Student: How does an antibody grip a site made mostly of loops, where exposed backbone and charges surround a few hydrophobic side chains? The target is an aldehyde-activating protein from Pseudomonadota.

Target: MTMATQHYTGSCQCGAVAFEADLDLDRTVTCNCSRCRKLGSILAFTPESSFSLNEGGETALNEYRFNTHKITHLFCATCGIEPMARATAPDGTPTVAVNVRCLDGVDLKSLTPHEHDGASA

Starting antibody Fv: VH: EVQLVQSGAEVKKPGSSVKVSCKASGGDVKNIPFSWVRQAPGQGLEWMGGIDLLAPSLNYAQKFQGRVTITADESTSTAYMELSSLRSEDTAVYYCARPATVRRKSKSTSHSWGQGTLVTVSS VL: NFMLTQPHSVSESPGKTVTISCTRSSGSIGSDYVYWYQQRPGSAPTTVIYRNTNRPSGVPDRFSGSIDSSSNSASLTISGLKTEDEADYYCQSRDHDGDIEVFGGGTKLTVL

This is the structural model for those sequences.
């Protein structure tokens, strides 16, 4: 049996940023880096080709980068929620880290994320 | 429990390259990062770089930037480290290791090291 | 980037207690988890402490890890020393933003 990638919808709190993504919620992480520990985010990664924003979503986001600048954190300019970040996978694939707390209909208590010790941002 | 098995010892000439493999088996092998660490004879442990396919990242120690290439094949749960332009100072045992990752609500944690791969660089 | 400094060697008698220090040169020791590895001659390292204070399954409870913010250091303490504890011990930490791993220089423990 394979654990399935499924289609999800989600948004920031105010709705200005809404998105769809194909995610495998058995492949989730938490990160204790200086930003992620403050956000409390639970992340799932998907190729950018499997992620889409609503019309106007790109302009509703502000960017934040720090440290190596390899990760572009994207947060809603209105409500401050960070629904996603952008990065590049080791094979060069453009990748989105989705904050699964922003997903519709997900039982967060059922997740078993891997704890990642200070991985890159 | 995840086990890391590395490719066998190699003897190389200066100026050549070596590629060491590290295959993960057992446990949840698709969700582990790999770290590469070497140890020259009589010396301490020296980090070379690491790769993570789950929270994707690839980082190299500054000393090896430009000479080391780390890759992984998720389908075979195998990581690779290639070191080019070899010199005698590169004679060392090369280890892969799994940095500690802890699945939330898991009762056990493992932090594994491969058995090591001796690379000897001589004329 | 920071360095981790360990004593080159320590020794103590069987049944006694030894503490191996690991001092961080810049930034706080408390910012990033510290790991401890044991390496016997001719063998690969094994983990004896992860995330500052935790023992993997199979590691005796006489091994303990601690953090001291005032000296900016981590410590591995081994009580009830046995001859089998004779090994090299390494501390290691990661930048909490995930850029690098740093190993201490290693400490040779002799049990006499």
């Amino acid at each position: 049996m394979t654990m399935a990638t499924q289609h999800y919808t989600g948004s920031c709190q105010c709705g200005a940023v809404a998105f769809e993504a194909d995610l495998d919620l058995d492949r989730t992480v938490t990160c204790n880096c200086s930003r992620c520990r403050k956000l409390g985010s639970i992340l799932a990664f998907t190729p950018e080709s499997s992620f889409s924003l609503n019309e106007g979503g790109e302009t509703a986001l502000n960017e934040y980068r720090f440290n190596t600048h390899k990760i572009t954190h994207l947060f809603c300019a209105t409500c401050g929620i960070e629904p996603m970040a952008r990065a590049t996978a080791p094979d060069g694939t453009p990748t989105v880290a989705v904050n699964v707390r922003c997903l519709d209909g997900v039982d967060l208590k059922s997740l078993t994320p891997h704890e990642h010790d200070g991985a890159s941002a | 429990e995840v086990q890391l098995v590395q490719s066998g010892a190699e003897v190389k000439k200066p100026g050549s390259s070596v590629k060491v493999s590290c295959k993960a088996s057992g446990g949840d092998v698709k969700n582990i990062p790999f770290s590469w660490v070497r140890q020259a004879p009589g010396q301490g442990l020296e980090w070379m770089g690491g790769i993570d396919l789950l929270a994707p990242s690839l980082n190299y120690a500054q000393k090896f930037q430009g000479r080391v290439t780390i890759t992984a094949d998720e389908s075979t749960s195998t990581a690779y480290m290639e070191l080019s332009s070899l010199r005698s100072e590169d004679t060392a045992v090369y280890y892969c290791a799994r940095p500690a990752t802890v699945r939330r609500k898991s009762k056990s944690t493992s932090h594994s090291w491969g058995q090591g791969t001796l690379v000897t660089v001589s004329s | 980037n920071f360095m981790l400094t360990q004593p080159h060697s320590v020794s103590e008698s069987p049944g006694k207690t030894v503490t191996i220090s690991c001092t961080r040169s810049s930034g706080s020791i408390g910012s990033d988890y510290v790991y401890w590895y044991q390496q016997r001659p001719g063998s690969a390292p094994t983990t004896v402490i992860y995330r500052n204070t935790n023992r993997p399954s199979g590691v005796p409870d006489r091994f303990s890890g601690s953090i001291d913010s005032s000296s900016n250091s981590a410590s591995l303490t081994i009580s009830g020393l046995k001859t089998e504890d004779e090994a090299d011990y390494y501390c290691q930490s990661r930048d909490h933003d995930g850029d690098i791993e740093v190993f201490g220089g290693g400490t040779k423990l002799t049990v006499l």

Tutor: All structures and binding outcomes here are computed predictions, not laboratory measurements. Numbering runs sequentially along each chain; antibody residues are marked heavy or light, and the rest are the target's.

Student: Which way does affinity move with arginine in place of heavy Lys30, aspartate in place of heavy Asn31 and threonine in place of heavy Val102?

Tutor: Predicted affinity stays about level, so the start remains our reference, the best design so far. Heavy Asp31 turns a hydrogen bond to Arg27 into a salt bridge, but heavy Arg30 puts positive charge nearby, perhaps offsetting it. Heavy Thr102 keeps the backbone bond to Glu115.

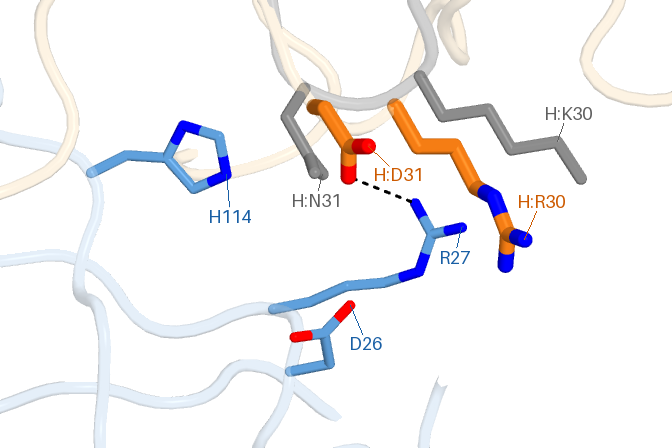
Heavy Asp31 and Arg30 near target Arg27 and His114, with old side chains gray, new ones orange and target residues blue. The close-ups each come from a single predicted structure, whose polar contacts are dashed; the text follows the consensus of the predictions, so the two can differ.

Student: Is binding better with valine in place of heavy Pro56, alanine in place of heavy Pro99 and arginine in place of light Glu101?

Tutor: Yes, predicted binding improves, and this becomes the reference. The pose shifts, and heavy Val56 keeps Phe45 and Ala89 but leaves Pro90. Two previously idle positions reach the target's C-terminal tail: heavy Ala99 meets Ser120, and light Arg101 hydrogen-bonds to the Gly118 backbone. That added grip may explain the gain.

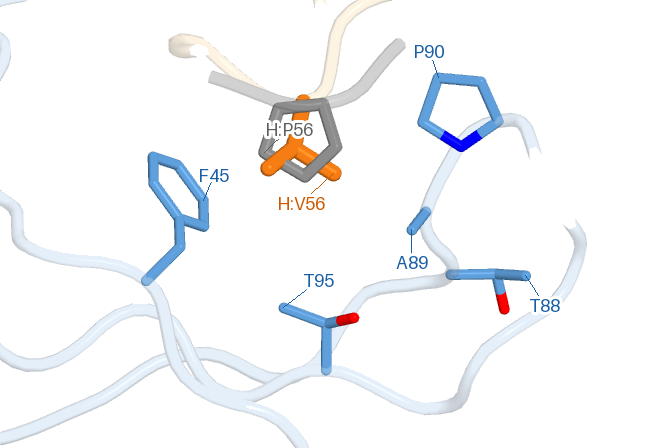
Valine in place of heavy Pro56, near target Phe45, Ala89 and Pro90.

Student: Would binding stay the same with threonine in place of heavy Arg104 and tyrosine in place of light Arg94?

Tutor: Yes, roughly, in the prediction; the reference stands. Light Tyr94 gives up a salt bridge to Asp117, while heavy Thr104 trades contact with Thr112 for hydrogen bonds to the Pro113 backbone, possibly compensating.

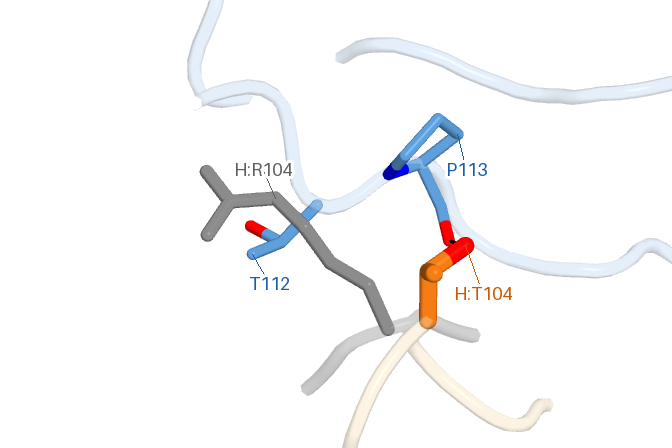
Threonine in place of heavy Arg104, near target Thr112 and Pro113, with the old binder overlaid on the new pose.

Student: Where does a variant stand with isoleucine in place of heavy Val56, glycine in place of heavy Ser57 and tyrosine in place of light Asp97?

Tutor: Far behind the reference in predicted binding, with no reliable pose to inspect. Heavy Val56 rests against Phe45 and Ala89 in the reference, and light Asp97 hydrogen-bonds to Ser34. Larger replacements might crowd either spot, and glycine might loosen the loop.

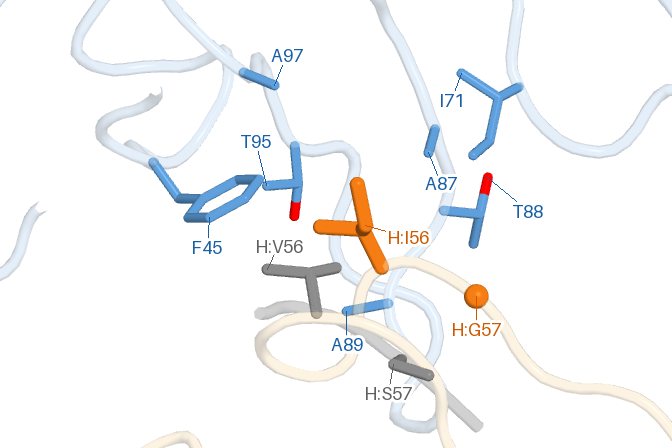
Heavy Ile56 and Gly57 with target Phe45, Ile71 and Ala89.

Student: Which way does affinity go with lysine in place of light Arg51 and tryptophan in place of both light Asp97 and light Arg101?

Tutor: Sharply downward, as modelled, and the placement is uncertain. The original residues form salt bridges with Glu115 and Asp117 and hydrogen bonds with Ser34 and Gly118. A shorter cation and two bulky rings probably cannot reproduce that network.

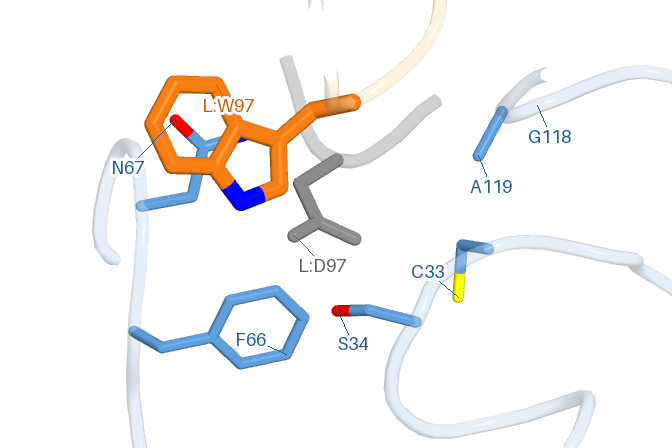
Tryptophan in place of light Asp97, with target Ser34, Phe66 and Asn67.

Student: Does it bind better with tyrosine in place of heavy Ala100, leucine in place of light His96 and asparagine in place of light Asp97?

Tutor: No, it is predicted to bind worse. Heavy Tyr100 gains contact with Ser120, but light Leu96 loses Cys33 and only grazes Ser34, while light Asn97 loses Phe66 and the bond to Ser34's backbone. The losses seem to outweigh the gain.

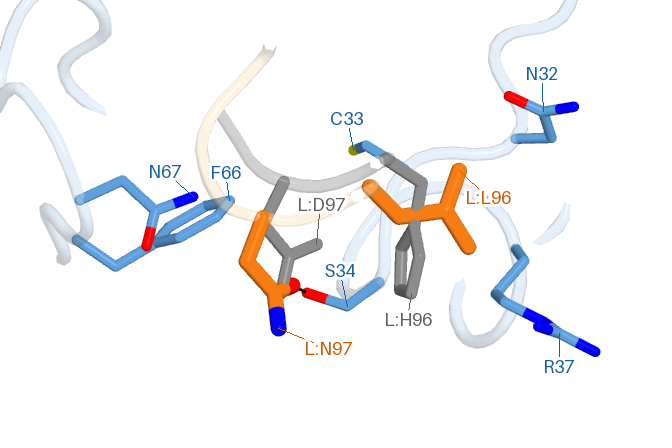
Light Asn97 and Leu96 near target Cys33, Ser34 and Phe66.

Student: Would binding be unchanged with serine in place of light Arg94 and glutamate in place of light Arg101?

Tutor: No, it is expected to decrease. The salt bridge to Asp117 and the hydrogen bond to Gly118 disappear, and both replacements merely brush the tail. Serine probably lacks the reach, and glutamate cannot donate to a backbone carbonyl.

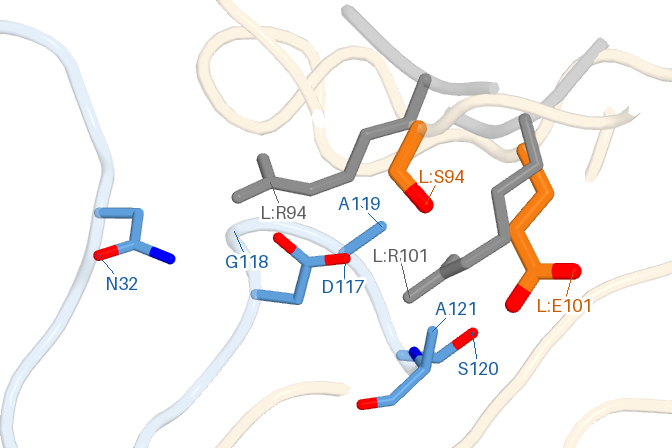
Light Glu101 and Ser94 beside target Asp117 through Ala121.

Student: Where do we stand with leucine in place of heavy Asn31, tyrosine in place of heavy Leu53 and lysine in place of light Arg101?

Tutor: Far behind the reference, by prediction, without a trustworthy pose. Leucine's side chain cannot replace asparagine's hydrogen bond to Arg27, tyrosine may crowd Pro90, and lysine may hold Gly118 less well. This trial cannot separate those possibilities.

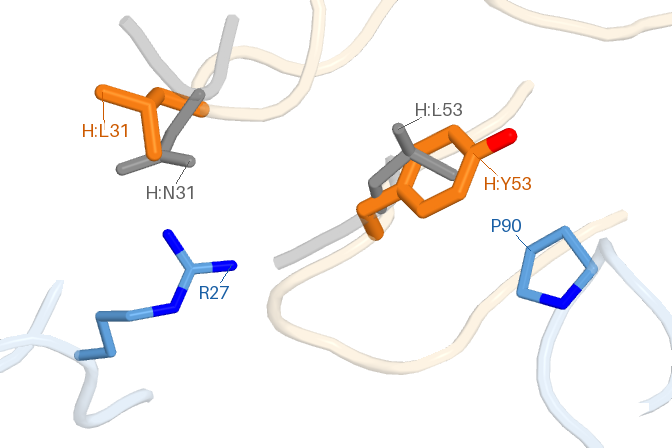
Heavy Leu31 and Tyr53 overlaid on the earlier pose, with target Arg27 and Pro90.

Student: How does affinity move with valine in place of heavy Ile51, arginine in place of heavy Asp52 and glycine in place of heavy Ser57?

Tutor: Steeply downward in the prediction, and no dependable arrangement emerges. In the reference, heavy Ile51 lies against Pro90 and heavy Asp52 hydrogen-bonds to His116. Exchanging that short acid for a long cation is a plausible culprit.

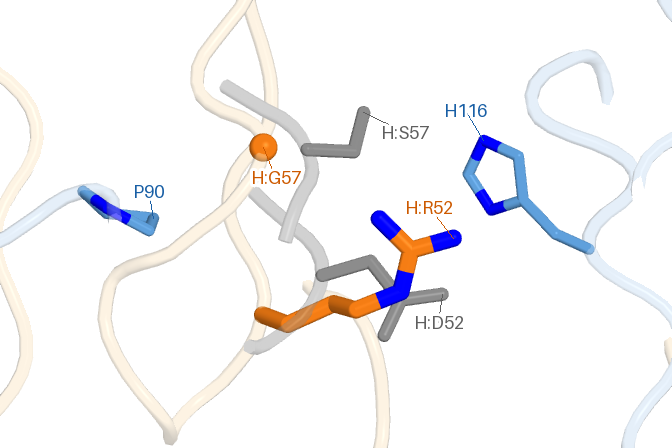
Heavy Arg52 and Gly57 overlaid on the earlier pose, with target Pro90 and His116.

Student: Is binding better with tyrosine in place of heavy Ala55, valine in place of light Gln92 and tryptophan in place of light Arg101?

Tutor: No, computed binding is far worse, and the pose is unresolved. Tyrosine may not fit where alanine meets His116, valine lacks the amide that bonds to Ala121, and tryptophan may disrupt the hold on Gly118.

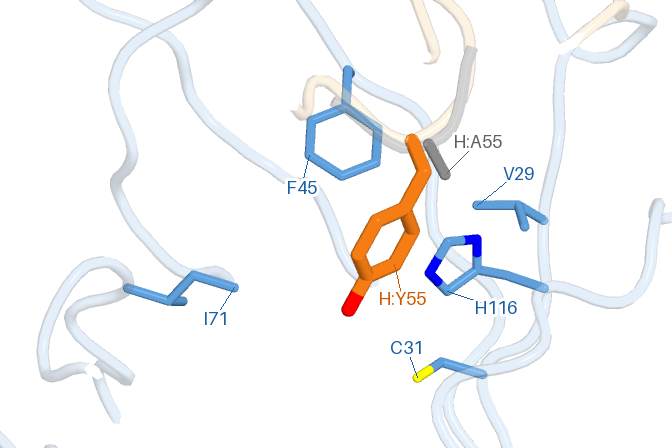
Tyrosine in place of heavy Ala55, with target Val29, Phe45 and His116.

Student: Would binding hold steady with arginine in place of heavy Ala97, leucine in place of heavy Val102 and lysine in place of heavy Arg103?

Tutor: Yes, approximately, as modelled, so the reference stays. Heavy Arg97 gains bonds to the Ser120 and Ala121 backbone, but other contacts with Ala121 vanish. Heavy Leu102 gains a backbone bond to Glu115, while heavy Lys103 loses hydrogen bonds to Asp26 and His114. The exchanges appear to balance.

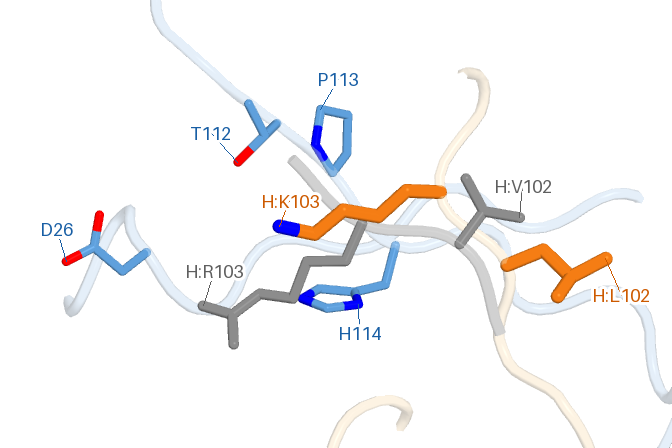
Heavy Lys103 and Leu102 near target Asp26, Pro113 and His114.

Student: How does the design rank with tryptophan in place of heavy Ile51, histidine in place of heavy Arg103 and glutamine in place of light Gly98?

Tutor: Far behind the reference in predicted binding, with no convincing placement. Tryptophan could be too large beside Pro90, histidine too short to reach Asp26, and glutamine awkward where glycine skims Asn67.

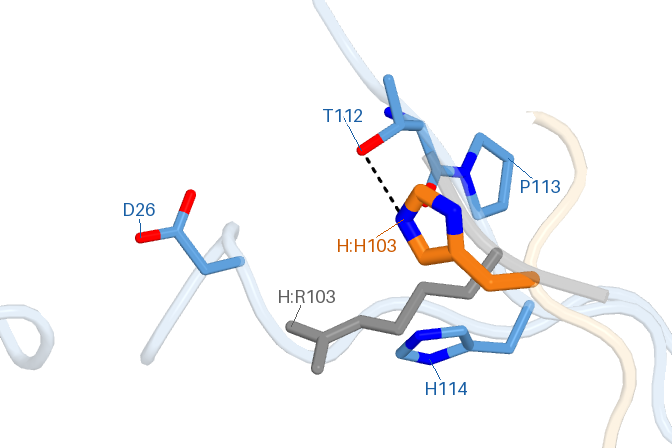
Histidine in place of heavy Arg103, with target Asp26, Thr112 and His114.

Student: Which way does affinity shift with leucine in place of heavy Ile51, lysine in place of light Arg51 and threonine in place of light Asp99?

Tutor: Predicted affinity falls a long way, and the new contacts cannot be assigned. The old ones involve Pro90, the Glu115 and Asp117 pair, and His116, respectively. Lysine keeps the charge but may not span both acids as arginine does, though it never appears alone.

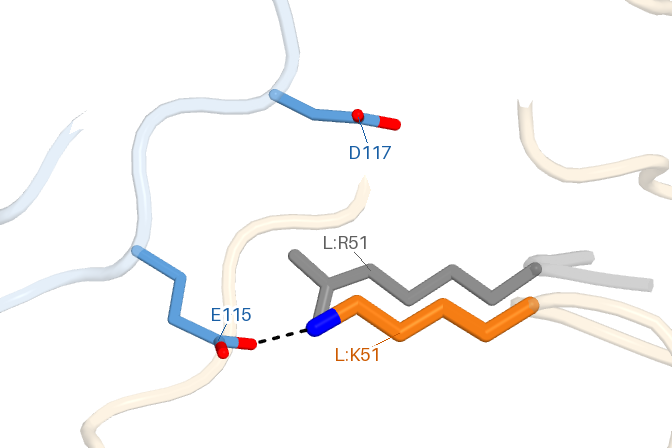
Lysine in place of light Arg51, with target Glu115 and Asp117.

Student: Does it bind better with serine in place of heavy Val29, arginine in place of heavy Val102 and tyrosine in place of light Arg94?

Tutor: Yes, better by prediction, making this the reference. Where valine only brushes Glu115, heavy Arg102 forms a backbone bond and a salt bridge. Threonine and leucine make that backbone bond in trials that tie, suggesting the charge helps, although nothing isolates it. Heavy Ser29 makes no lasting contact, and light Tyr94 again gives up Asp117, which now pairs with the backbone of heavy Ala100.

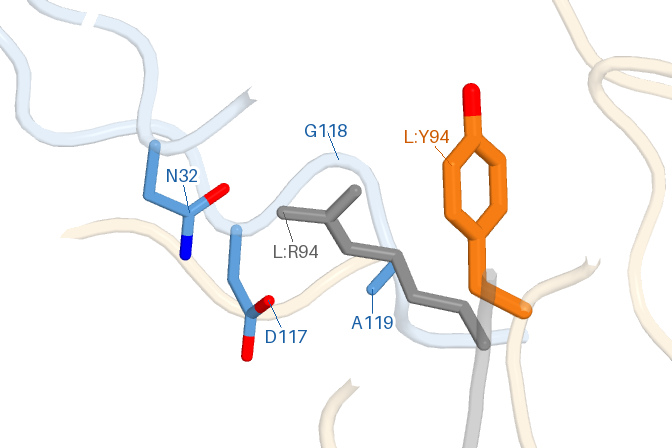
Tyrosine in place of light Arg94, near target Asp117, Gly118 and Ala119.

Student: Would binding remain the same with phenylalanine in place of heavy Ser35 and valine in place of heavy Leu58?

Tutor: No, it is predicted to decrease. Heavy Phe35 loses serine's hydrogen bond to Ala121. Heavy Val58 still touches Pro90 but loses the backbone bond to Lys70. Either loss could contribute.

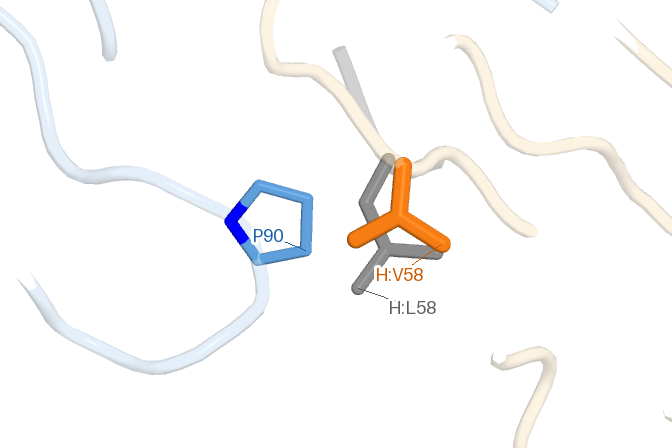
Valine in place of heavy Leu58, near target Pro90.

Student: Where does a variant stand with glycine in place of heavy Ser106 and glutamate in place of heavy Ser110?

Tutor: Ahead of the reference in predicted binding, so both mutations carry forward. Neither position has a lasting target contact before or after, so direct contacts don't explain it. Heavy Lys105 now meets Thr112 and heavy His111 bonds to Ala121, perhaps because the loop settles differently.

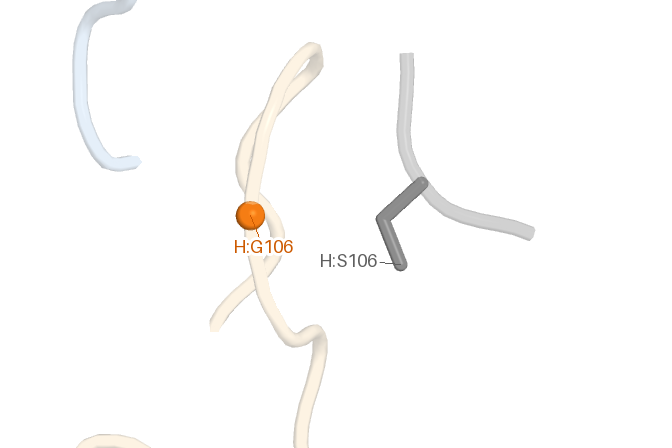
Glycine in place of heavy Ser106, with the old binder overlaid on the new pose and no target residue close enough to draw.

Student: Which design is best overall?

Tutor: That one. It carries heavy Ser29, Val56, Ala99, Arg102, Gly106 and Glu110, plus light Tyr94 and Arg101. It is predicted to bind far better than the start, with moderate confidence in the interface.

Its sequence: VH: EVQLVQSGAEVKKPGSSVKVSCKASGGDSKNIPFSWVRQAPGQGLEWMGGIDLLAVSLNYAQKFQGRVTITADESTSTAYMELSSLRSEDTAVYYCARAATRRRKGKSTEHSWGQGTLVTVSS VL: NFMLTQPHSVSESPGKTVTISCTRSSGSIGSDYVYWYQQRPGSAPTTVIYRNTNRPSGVPDRFSGSIDSSSNSASLTISGLKTEDEADYYCQSYDHDGDIRVFGGGTKLTVL

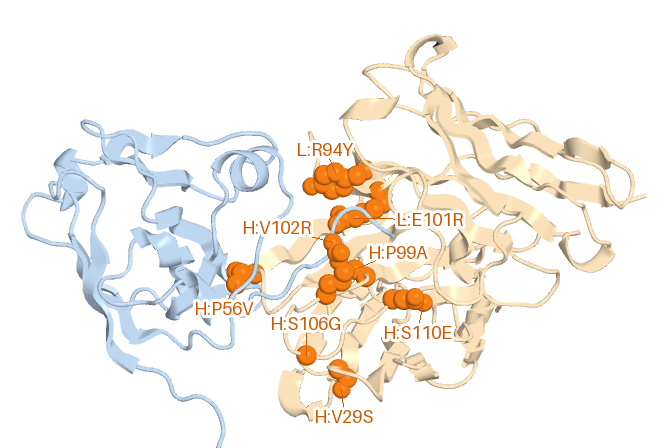
The final complex, with the target pale blue, the binder pale orange and side chains that differ from the start as orange spheres.

Student: What does this target want from a binder?

Tutor: The predictions favor a grip along its tail: arginines at heavy 102 and light 51 for Glu115 and Asp117, backbone pairing from heavy 100 and 102, and hydrogen-bonding side chains such as light Gln92 and Arg101 for the exposed backbone beyond. They also favor compact aliphatic residues at heavy 51, 53 to 56 and 58 against target Val29, Phe45, Ala89 and Pro90, bordered by polar partners: heavy Asp52 for His116, heavy Asn31 and Glu74 for Arg27, and heavy Arg103 for Asp26.

They disfavor aromatic bulk in that aliphatic loop, removing hydrogen-bond donors near the tail, and replacing light His96 or Asp97. Since the mutations come in groups, each preference remains an inference.